Interviewer: A tyrosine on the target, the ribosome-associated translation inhibitor RaiA from Psychrilyobacter, lies against successive turns of our minibinder's first helix.

The target sequence is: MRTIIRGRHLEVTEGIRNYAEKRFGKLETYFNNIDETEVVLKYEDKKVYGVEVIVNTKGNKYIAKTKGGELYAEIDRAKEKIKGVLTKEKKKIIDGKREEKIENE

The 64-residue starting binder is: MTEAQRQREIRAYRMLISFDTRLLREKQQEAQQAQGEEREEVLFEIRDTQEILADSKEMLRRLQ

Folding the sequences together gives this model.
């Protein structure tokens, strides 16, 4: 898995990059078919920060977005949100395989 | 590294340490009330946060 951290209207310091890489690098613990995770850290005006997470798998793309007044809190919230999306998709894949197997009997 | 860049890194690590210290306390309280698999996940997150804090404090020490 490859993790890419980008900034928009916000300097991505070494501290910010290292934190985001460590937090999002753990996504493969929950979903093992991730090819790339891209995290965009944004300053959106008036002390509002945004975080957008884009997870690419083979054939699928999953997105989570958060915004709020504290960058590190929004990074954590975005990580929890995308973890929930991936967990839900994992359940769909498992359930779909069971249904397909039954139909092919 | 310029002095301006060094000061921005110091500020970033201080903010990180402040947030994760707060997060660690919250997860430790959560672990006291969690059971089974939920508790094990929270304990894993506590260890992970502790490692990030230790690394970040060392980086801050080196910058100062």
């Amino acid at each position: 898995m490859r993790t890419i951290i980008r900034g928009r209207h916000l300097e991505v310091t070494e501290g910010i990059r290292n934190y985001a890489e460590k937090r999002f690098g753990k996504l493969e613990t929950y979903f093992n078919n991730i090819d790339e995770t891209e995290v965009v850290l944004k300053y959106e005006d008036k002390k509002v920060y945004g975080v957008e997470v884009i997870v690419n798998t083979k054939g699928n793309k999953y997105i989570a977005k958060t915004k709020g007044g504290e960058l590190y809190a929004e990074i954590d919230r975005a990580k929890e949100k995308i973890k929930g999306v991936l967990t839900k998709e994992k359940k769909k894949i498992i359930d779909g395989k069971r249904e397909e197997k039954i139909e092919n009997e | 590294m310029t002095e301006a860049q060094r000061q921005r890194e110091i500020r970033a690590y201080r903010m990180l340490i402040s947030f994760d210290t707060r997060l660690l306390r919250e997860k430790q309280q959560e672990a006291q009330q969690a059971q089974g698999e939920e508790r094990e996940e929270v304990l894993f997150e506590i260890r992970d946060t502790q490692e990030i804090l230790a690394d970040s404090k060392e980086m801050l020490r080196r910058l100062q």

What surrounds that tyrosine?

Designer: Target Tyr72 forms an aromatic patch with Tyr19, bordered by charged residues such as Lys22, Arg23 and Asp76. Everything I say about structures and binding comes from computation, not measurement. Each mutant is compared with the template, the best design so far, and edits always name binder residues.

Interviewer: How would you describe the impact of Glu9→His with Leu16→Val?

Designer: Negative, the prediction says. In the template's first helix, Glu9 hydrogen-bonds to the backbone of target Glu14 and Gly15, while Leu16 rests against both tyrosines. The mutant has no reliable placement, so its contacts are unknown, and either edit could be responsible.

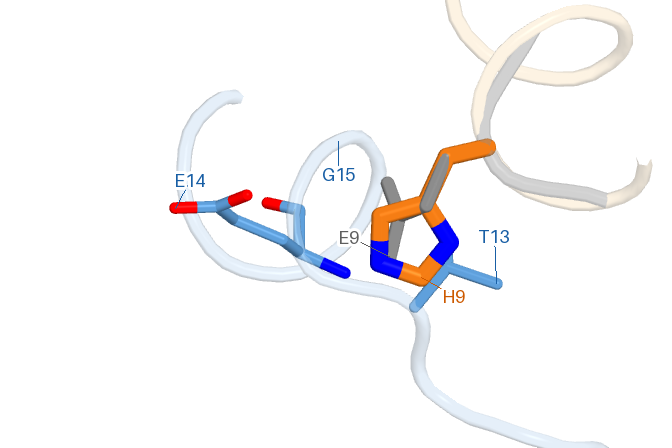
Glu9→His overlaid on the template's pose, with the old side chain gray, the new one orange, and target Thr13, Glu14 and Gly15 blue. Here and below, any dashes link polar atoms that lie close in one sampled model; the text follows the consensus of the predictions, so the two can differ.

Interviewer: How does Glu9→Lys with Asp48→Ser look?

Designer: Poor; predicted binding deteriorates, and the pose is uncertain. Lysine might seem to suit nearby target Glu14, but it cannot accept backbone hydrogen bonds as glutamate does. Serine also gives up the second helix's salt bridge from Asp48 to target Arg23.

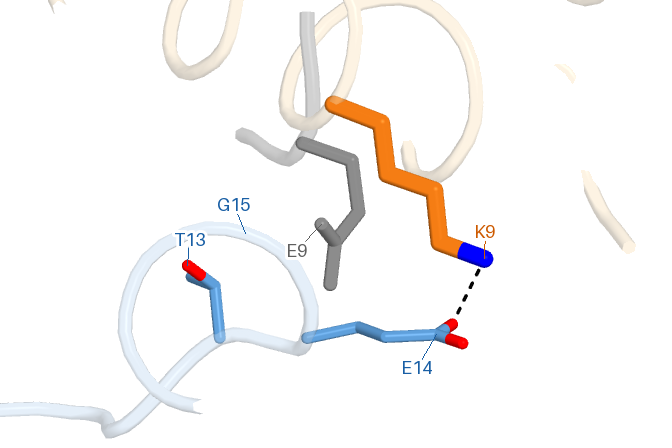
Glu9→Lys beside target Thr13, Glu14 and Gly15.

Interviewer: Before I put Arg8→Phe with Ala12→Arg on the order sheet, does it hurt binding?

Designer: Yes, binding is expected to suffer. No dependable pose emerges. Phenylalanine cannot keep Arg8's salt bridge to target Glu11, and arginine may be too long where Ala12 sits close to target Tyr72.

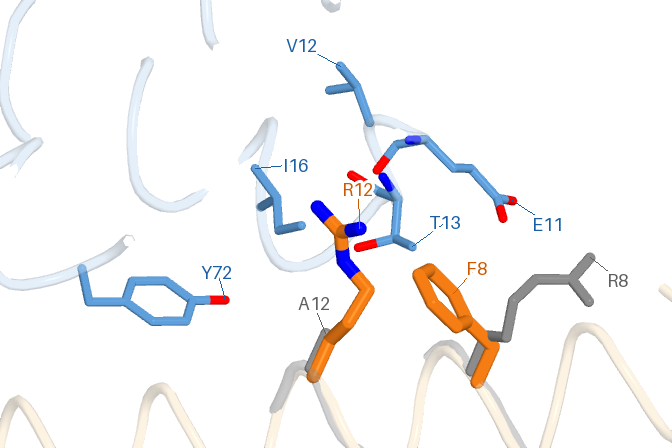
Arg8→Phe and Ala12→Arg overlaid on the template's pose, near target Glu11, Ile16 and Tyr72.

Interviewer: Does the Glu41→Asp mutant retain less affinity than the template?

Designer: No, it is predicted to hold more, and becomes the template. The shorter acid on the second helix keeps the salt bridge to target Lys83. Elsewhere, binder Tyr13 gains a hydrogen bond to target Asn18, and binder Asp48 meets target Lys26, perhaps because the binder settles differently.

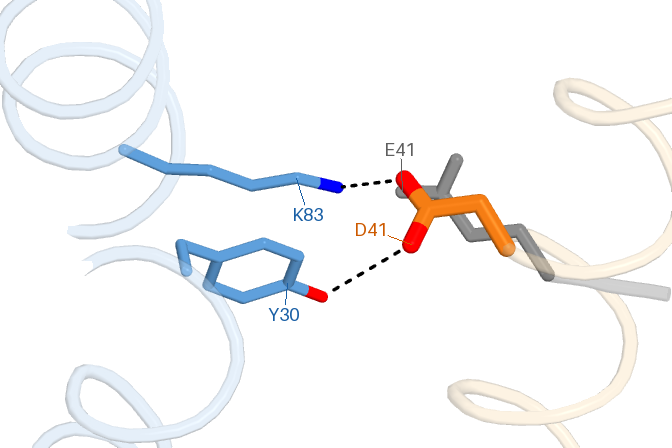
Glu41→Asp with target Tyr30 and Lys83.

Interviewer: Claim: the mutant with Asp20→Trp and Lys27→His binds about as well as the template. True or false?

Designer: False; modelled binding is far worse, with no trustworthy pose. Binder Asp20 hydrogen-bonds to target Tyr19 and pairs with target Arg23, while binder Lys27 pairs with target Glu80. Tryptophan and a mostly neutral histidine probably cannot replace those charges.

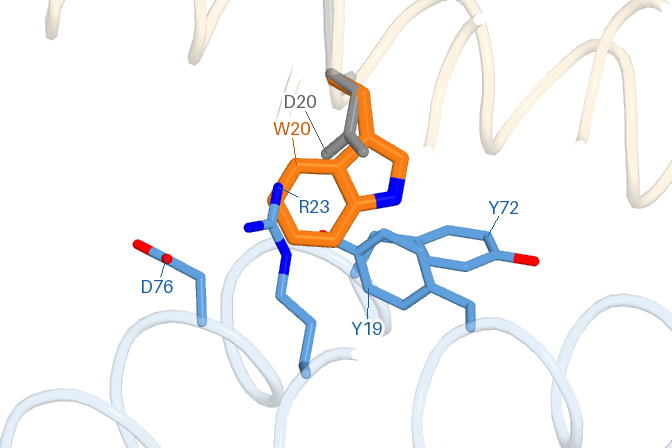
Asp20→Trp overlaid on the template's pose, near target Tyr19 and Arg23.

Interviewer: What is the impact of Arg8→Phe with Leu16→Arg?

Designer: Strongly negative, by prediction, and the placement is unresolved. The bridge to target Glu11 is again forfeited, and arginine would push a long, charged side chain into leucine's place against the target tyrosines.

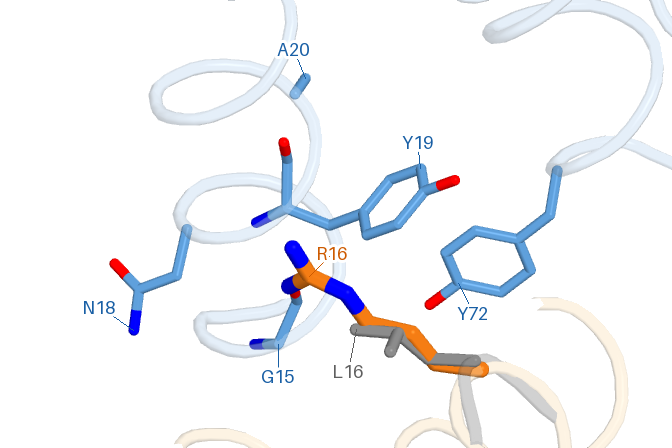
Leu16→Arg overlaid on the template's pose, near target Tyr19 and Tyr72.

Interviewer: How does Glu45→Asp with Ile52→Lys look?

Designer: Very poor; computed binding falls sharply, leaving no clear pose. Template Glu45 reaches target Lys79 and Lys83, which a shorter acid might miss. Binder Ile52 lies against target Tyr19, Lys22 and Arg23, where lysine would probably be repelled.

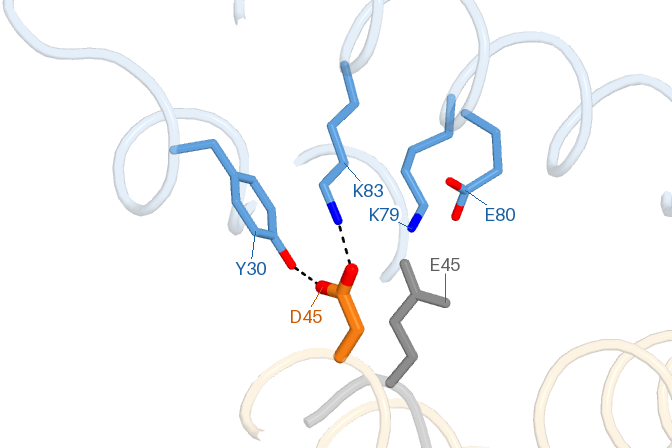
Glu45→Asp with target Lys79, Glu80 and Lys83.

Interviewer: Before I order Leu16→Tyr with Glu45→Tyr, does it hurt binding?

Designer: Yes, predicted binding suffers badly. Without a credible pose I can only infer why: one ring may crowd the target tyrosines that Leu16 touches, and the other removes Glu45's attraction to the target lysines.

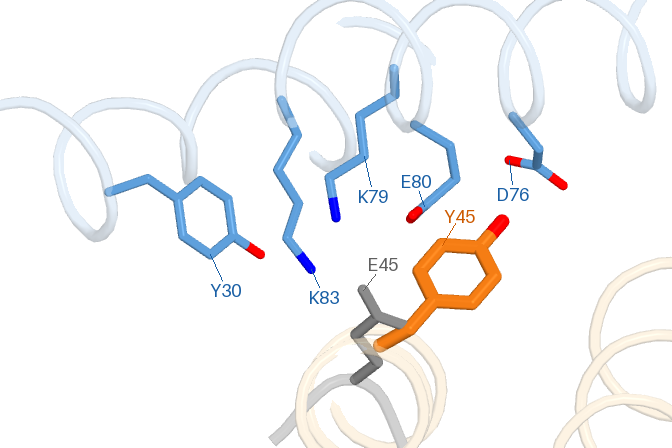
Glu45→Tyr with target Asp76, Lys79, Glu80 and Lys83.

Interviewer: Does Ala12→Val with Phe44→Leu retain less affinity?

Designer: No, it holds far more in the prediction, and both edits enter the template. Ala12 offers a backbone hydrogen bond to target Tyr72; valine instead nestles against target Gly15 and Ile16, plausibly filling a small hollow. Binder position 44 shifts from target Thr29 to Tyr30. The gain comes despite losing the links from binder Tyr13 to target Asn18 and binder Asp48 to target Arg23, and neither edit can claim it alone.

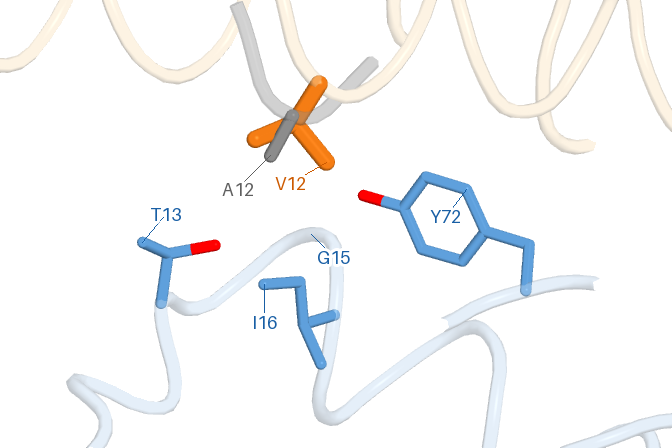
Ala12→Val with target Gly15, Ile16 and Tyr72.

Interviewer: Claim: Met15→Gln with Leu16→Ala leaves binding about equal. True or false?

Designer: False; the mutant is predicted to bind better, and is the new template. Gln15 leans on target Tyr72, which methionine only grazes, and Ala16 still touches both tyrosines. A smaller side chain may let the helix seat more snugly: binder Val12 gains a backbone hydrogen bond to target Tyr72, and binder Tyr13 and Asp55 gain hydrogen bonds to target Asn18.

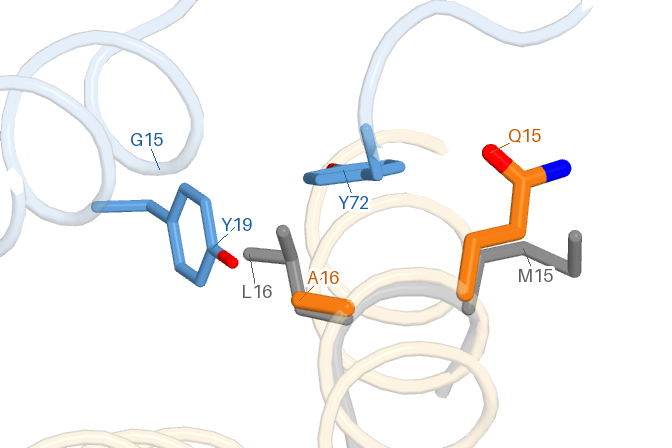
Met15→Gln and Leu16→Ala with target Gly15, Tyr19 and Tyr72.

Interviewer: How would you describe the impact of Tyr13→Leu with Ala16→Ile?

Designer: Negative, as modelled. Leu13 cannot hydrogen-bond to target Asn18 and only brushes Gly15. Ile16 keeps both tyrosine contacts, but its bulk may shift the binder. Binder Asp48 trades a hydrogen bond with target Tyr30 for a salt bridge to Lys26, and binder Asp55 loses its bridge to target Lys22.

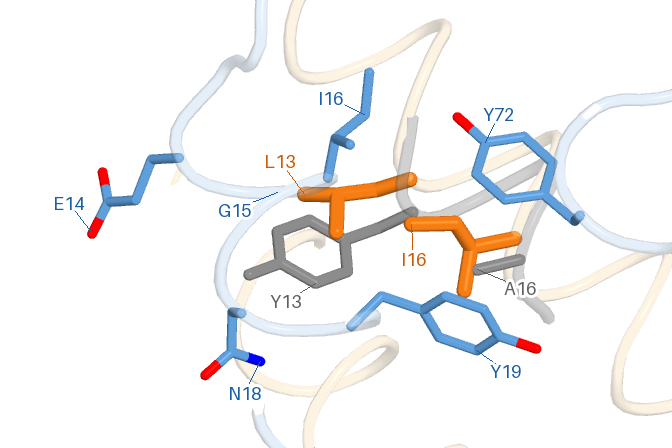
Tyr13→Leu and Ala16→Ile with target Gly15, Asn18, Tyr19 and Tyr72.

Interviewer: How does Asp20→Phe with Arg22→Lys look?

Designer: Very poor; expected binding drops steeply, and no pose is convincing. Lysine might preserve binder Arg22's pairing with target Glu70, but phenylalanine cannot make Asp20's polar bonds to target Tyr19 and Arg23. I suspect that loss, though it isn't isolated.

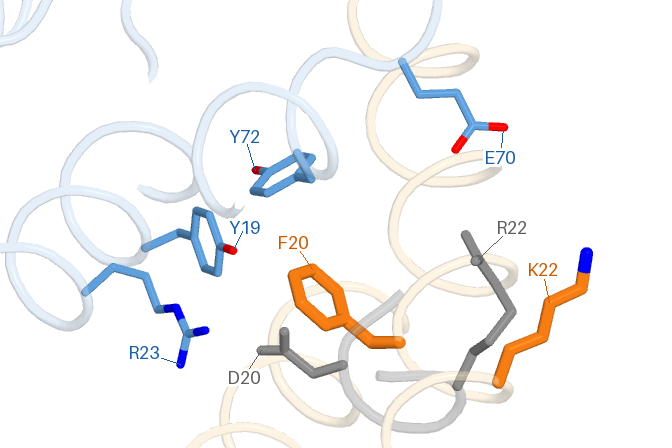
Asp20→Phe and Arg22→Lys with target Tyr19, Arg23 and Glu70.

Interviewer: Before Gln15→Met with Arg47→Glu goes on the order sheet, does it hurt?

Designer: No, it is predicted to be essentially neutral, so the template stays. Methionine contacts target Tyr72 as glutamine does, and position 47 has no lasting target contact either way, though binder Asp55 loses its bridge to target Lys22. This hints that Ala16 matters more than Gln15 in their joint gain.

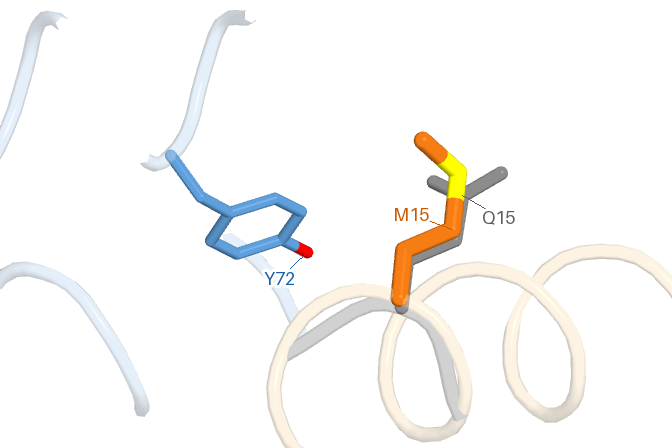
Gln15→Met beside target Tyr72.

Interviewer: Does Val12→Phe retain less affinity than the template?

Designer: Yes, far less, by computation. The ring keeps valine's contacts and adds packing against target Tyr19 and Tyr72. However, binder Glu9 loses its hydrogen bond to the target Glu14 backbone, and binder Leu23 leaves target Asp76. The ring probably overfills the hollow and displaces the helix.

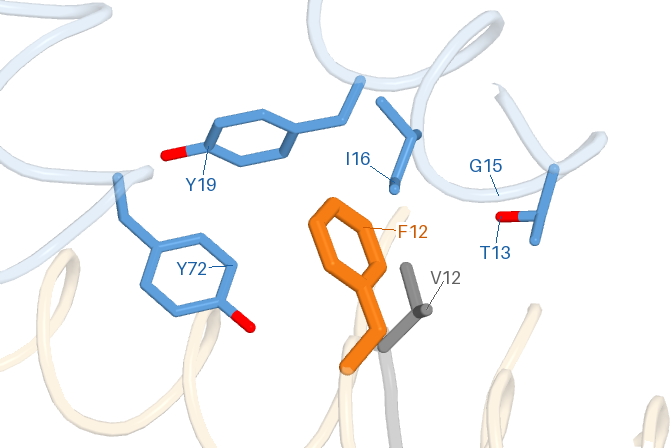
Val12→Phe with target Gly15, Ile16, Tyr19 and Tyr72.

Interviewer: Claim: Glu45→Ile with Ile52→Leu matches the template. True or false?

Designer: False; predicted binding is worse. Leu52 keeps isoleucine's partners, while Ile45 merely skims target Glu80 and Lys83, giving up the salt bridge to the latter. The links from binder Lys27 to target Glu80 and binder Asp55 to target Asn18 also go, so lost polar contacts are a plausible cause.

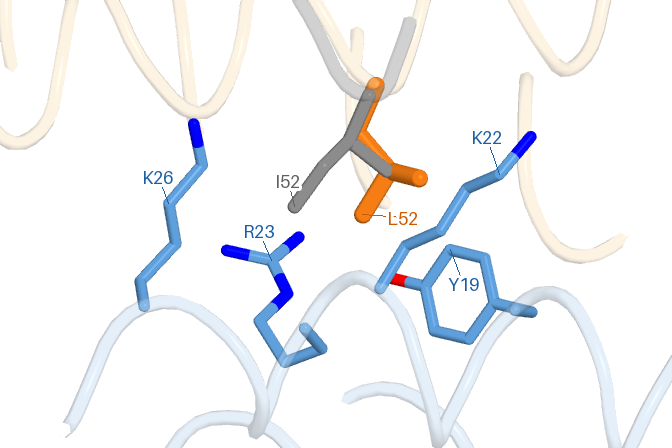
Ile52→Leu with target Tyr19, Lys22 and Arg23.

Interviewer: What impact does Phe19→Ala with Arg47→Ile have?

Designer: A strongly negative one is predicted, with no settled placement. Binder Phe19 covers target Tyr72, Ala73 and Asp76, a surface alanine could hardly span. Since binder Arg47 has no stable target partner, the missing ring is the likelier cause.

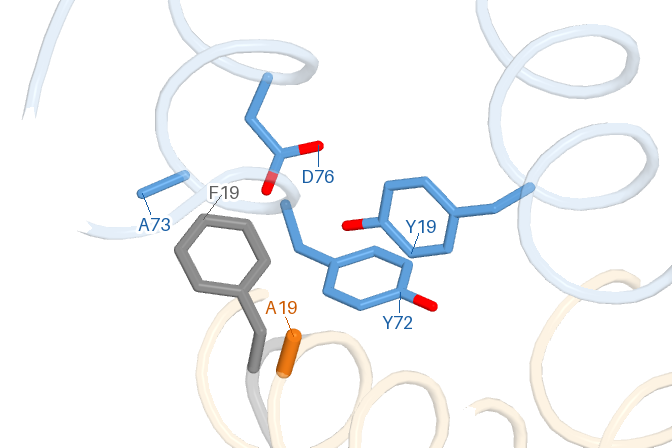
Phe19→Ala with target Tyr72, Ala73 and Asp76.

Interviewer: How does Phe19→Tyr with Leu44→Asn look?

Designer: Unremarkable, with modelled binding about unchanged, so the template stays. The new tyrosine keeps the ring's contacts and adds a hydrogen bond to target Asp76, while Asn44 still touches target Tyr30. Binder Lys27 loses its bridge to target Glu80, so gains and losses may cancel.

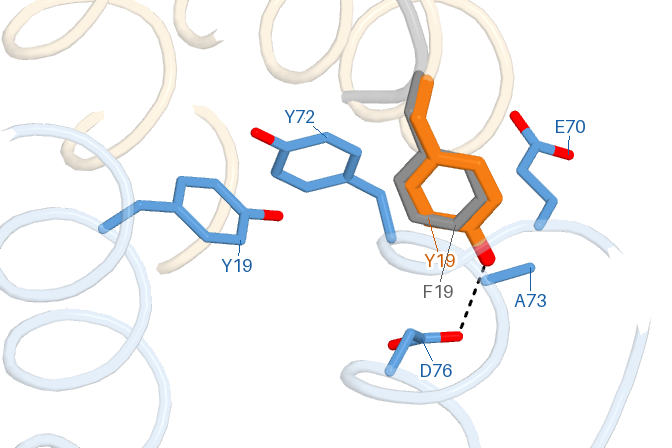
Binder Phe19→Tyr with target Tyr72, Ala73 and Asp76.

Interviewer: Before I order Ala16→Trp, does it hurt binding?

Designer: Yes, binding is predicted to suffer greatly. The binder adopts a different pose, with Trp16 leaving the tyrosine pair to hydrogen-bond to target Asn32 and lie against Lys90, Ile93 and Ile94. The original site apparently has no room for so large a ring.

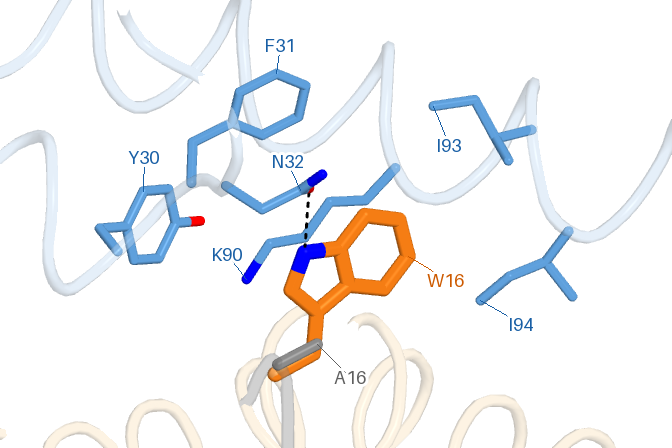
Ala16→Trp with the old binder overlaid on the new pose, near target Asn32, Lys90, Ile93 and Ile94.

Interviewer: Does Glu45→Tyr with Ile52→Lys retain less affinity?

Designer: Yes, its computed affinity is far lower. Tyr45 hydrogen-bonds to target Asp76 and touches Glu80, but the bridge to target Lys83 is gone. Lys52 loses isoleucine's contacts with target Tyr19 and Lys22 and sits against the like charge of Arg23. Both edits may contribute.

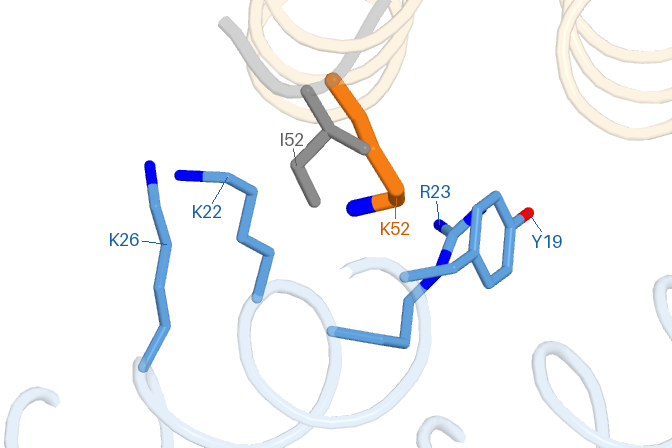
Ile52→Lys with target Tyr19, Lys22, Arg23 and Lys26.

Interviewer: Which design comes out best overall?

Designer: The template carrying Ala12→Val, Met15→Gln, Leu16→Ala, Glu41→Asp and Phe44→Leu. It is predicted to bind far better than the start, with a confidently modelled interface.

Its sequence is: MTEAQRQREIRVYRQAISFDTRLLREKQQEAQQAQGEEREDVLLEIRDTQEILADSKEMLRRLQ

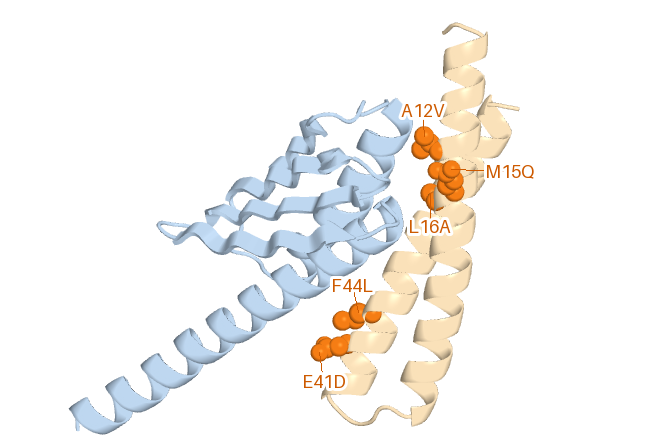
The final complex, with the target pale blue, the binder pale orange and side chains that differ from the start as orange spheres.

Interviewer: What does this target want from a binder?

Designer: The predictions favor a first helix fitted closely to target Tyr19 and Tyr72. On the binder, that means a modest hydrophobic residue such as valine at 12, a small one such as alanine at 16, and phenylalanine or tyrosine at 19. The second helix adds a nonpolar Ile52 against target Tyr19, Lys22 and Arg23.

Around that core, they favor keeping the binder's polar partners: Glu9 for the target backbone at Glu14 and Gly15, Tyr13 for target Asn18, Asp20 for target Tyr19 and Arg23, and Glu45 for target Lys83. Binder Arg8, Arg22 and Lys27 pair with target glutamates. Aspartate is favored over glutamate at 41, though it has no steady contact in the final complex, while binder positions 15, 44 and 47 appear more tolerant.

The clearest thing to avoid is a large ring at binder position 12 or 16, since single edits show that predicted cost. Paired edits also argue, less directly, against an aromatic at 20, lysine at 52, losing the ring at 19, and replacing the glutamates at 9 and 45.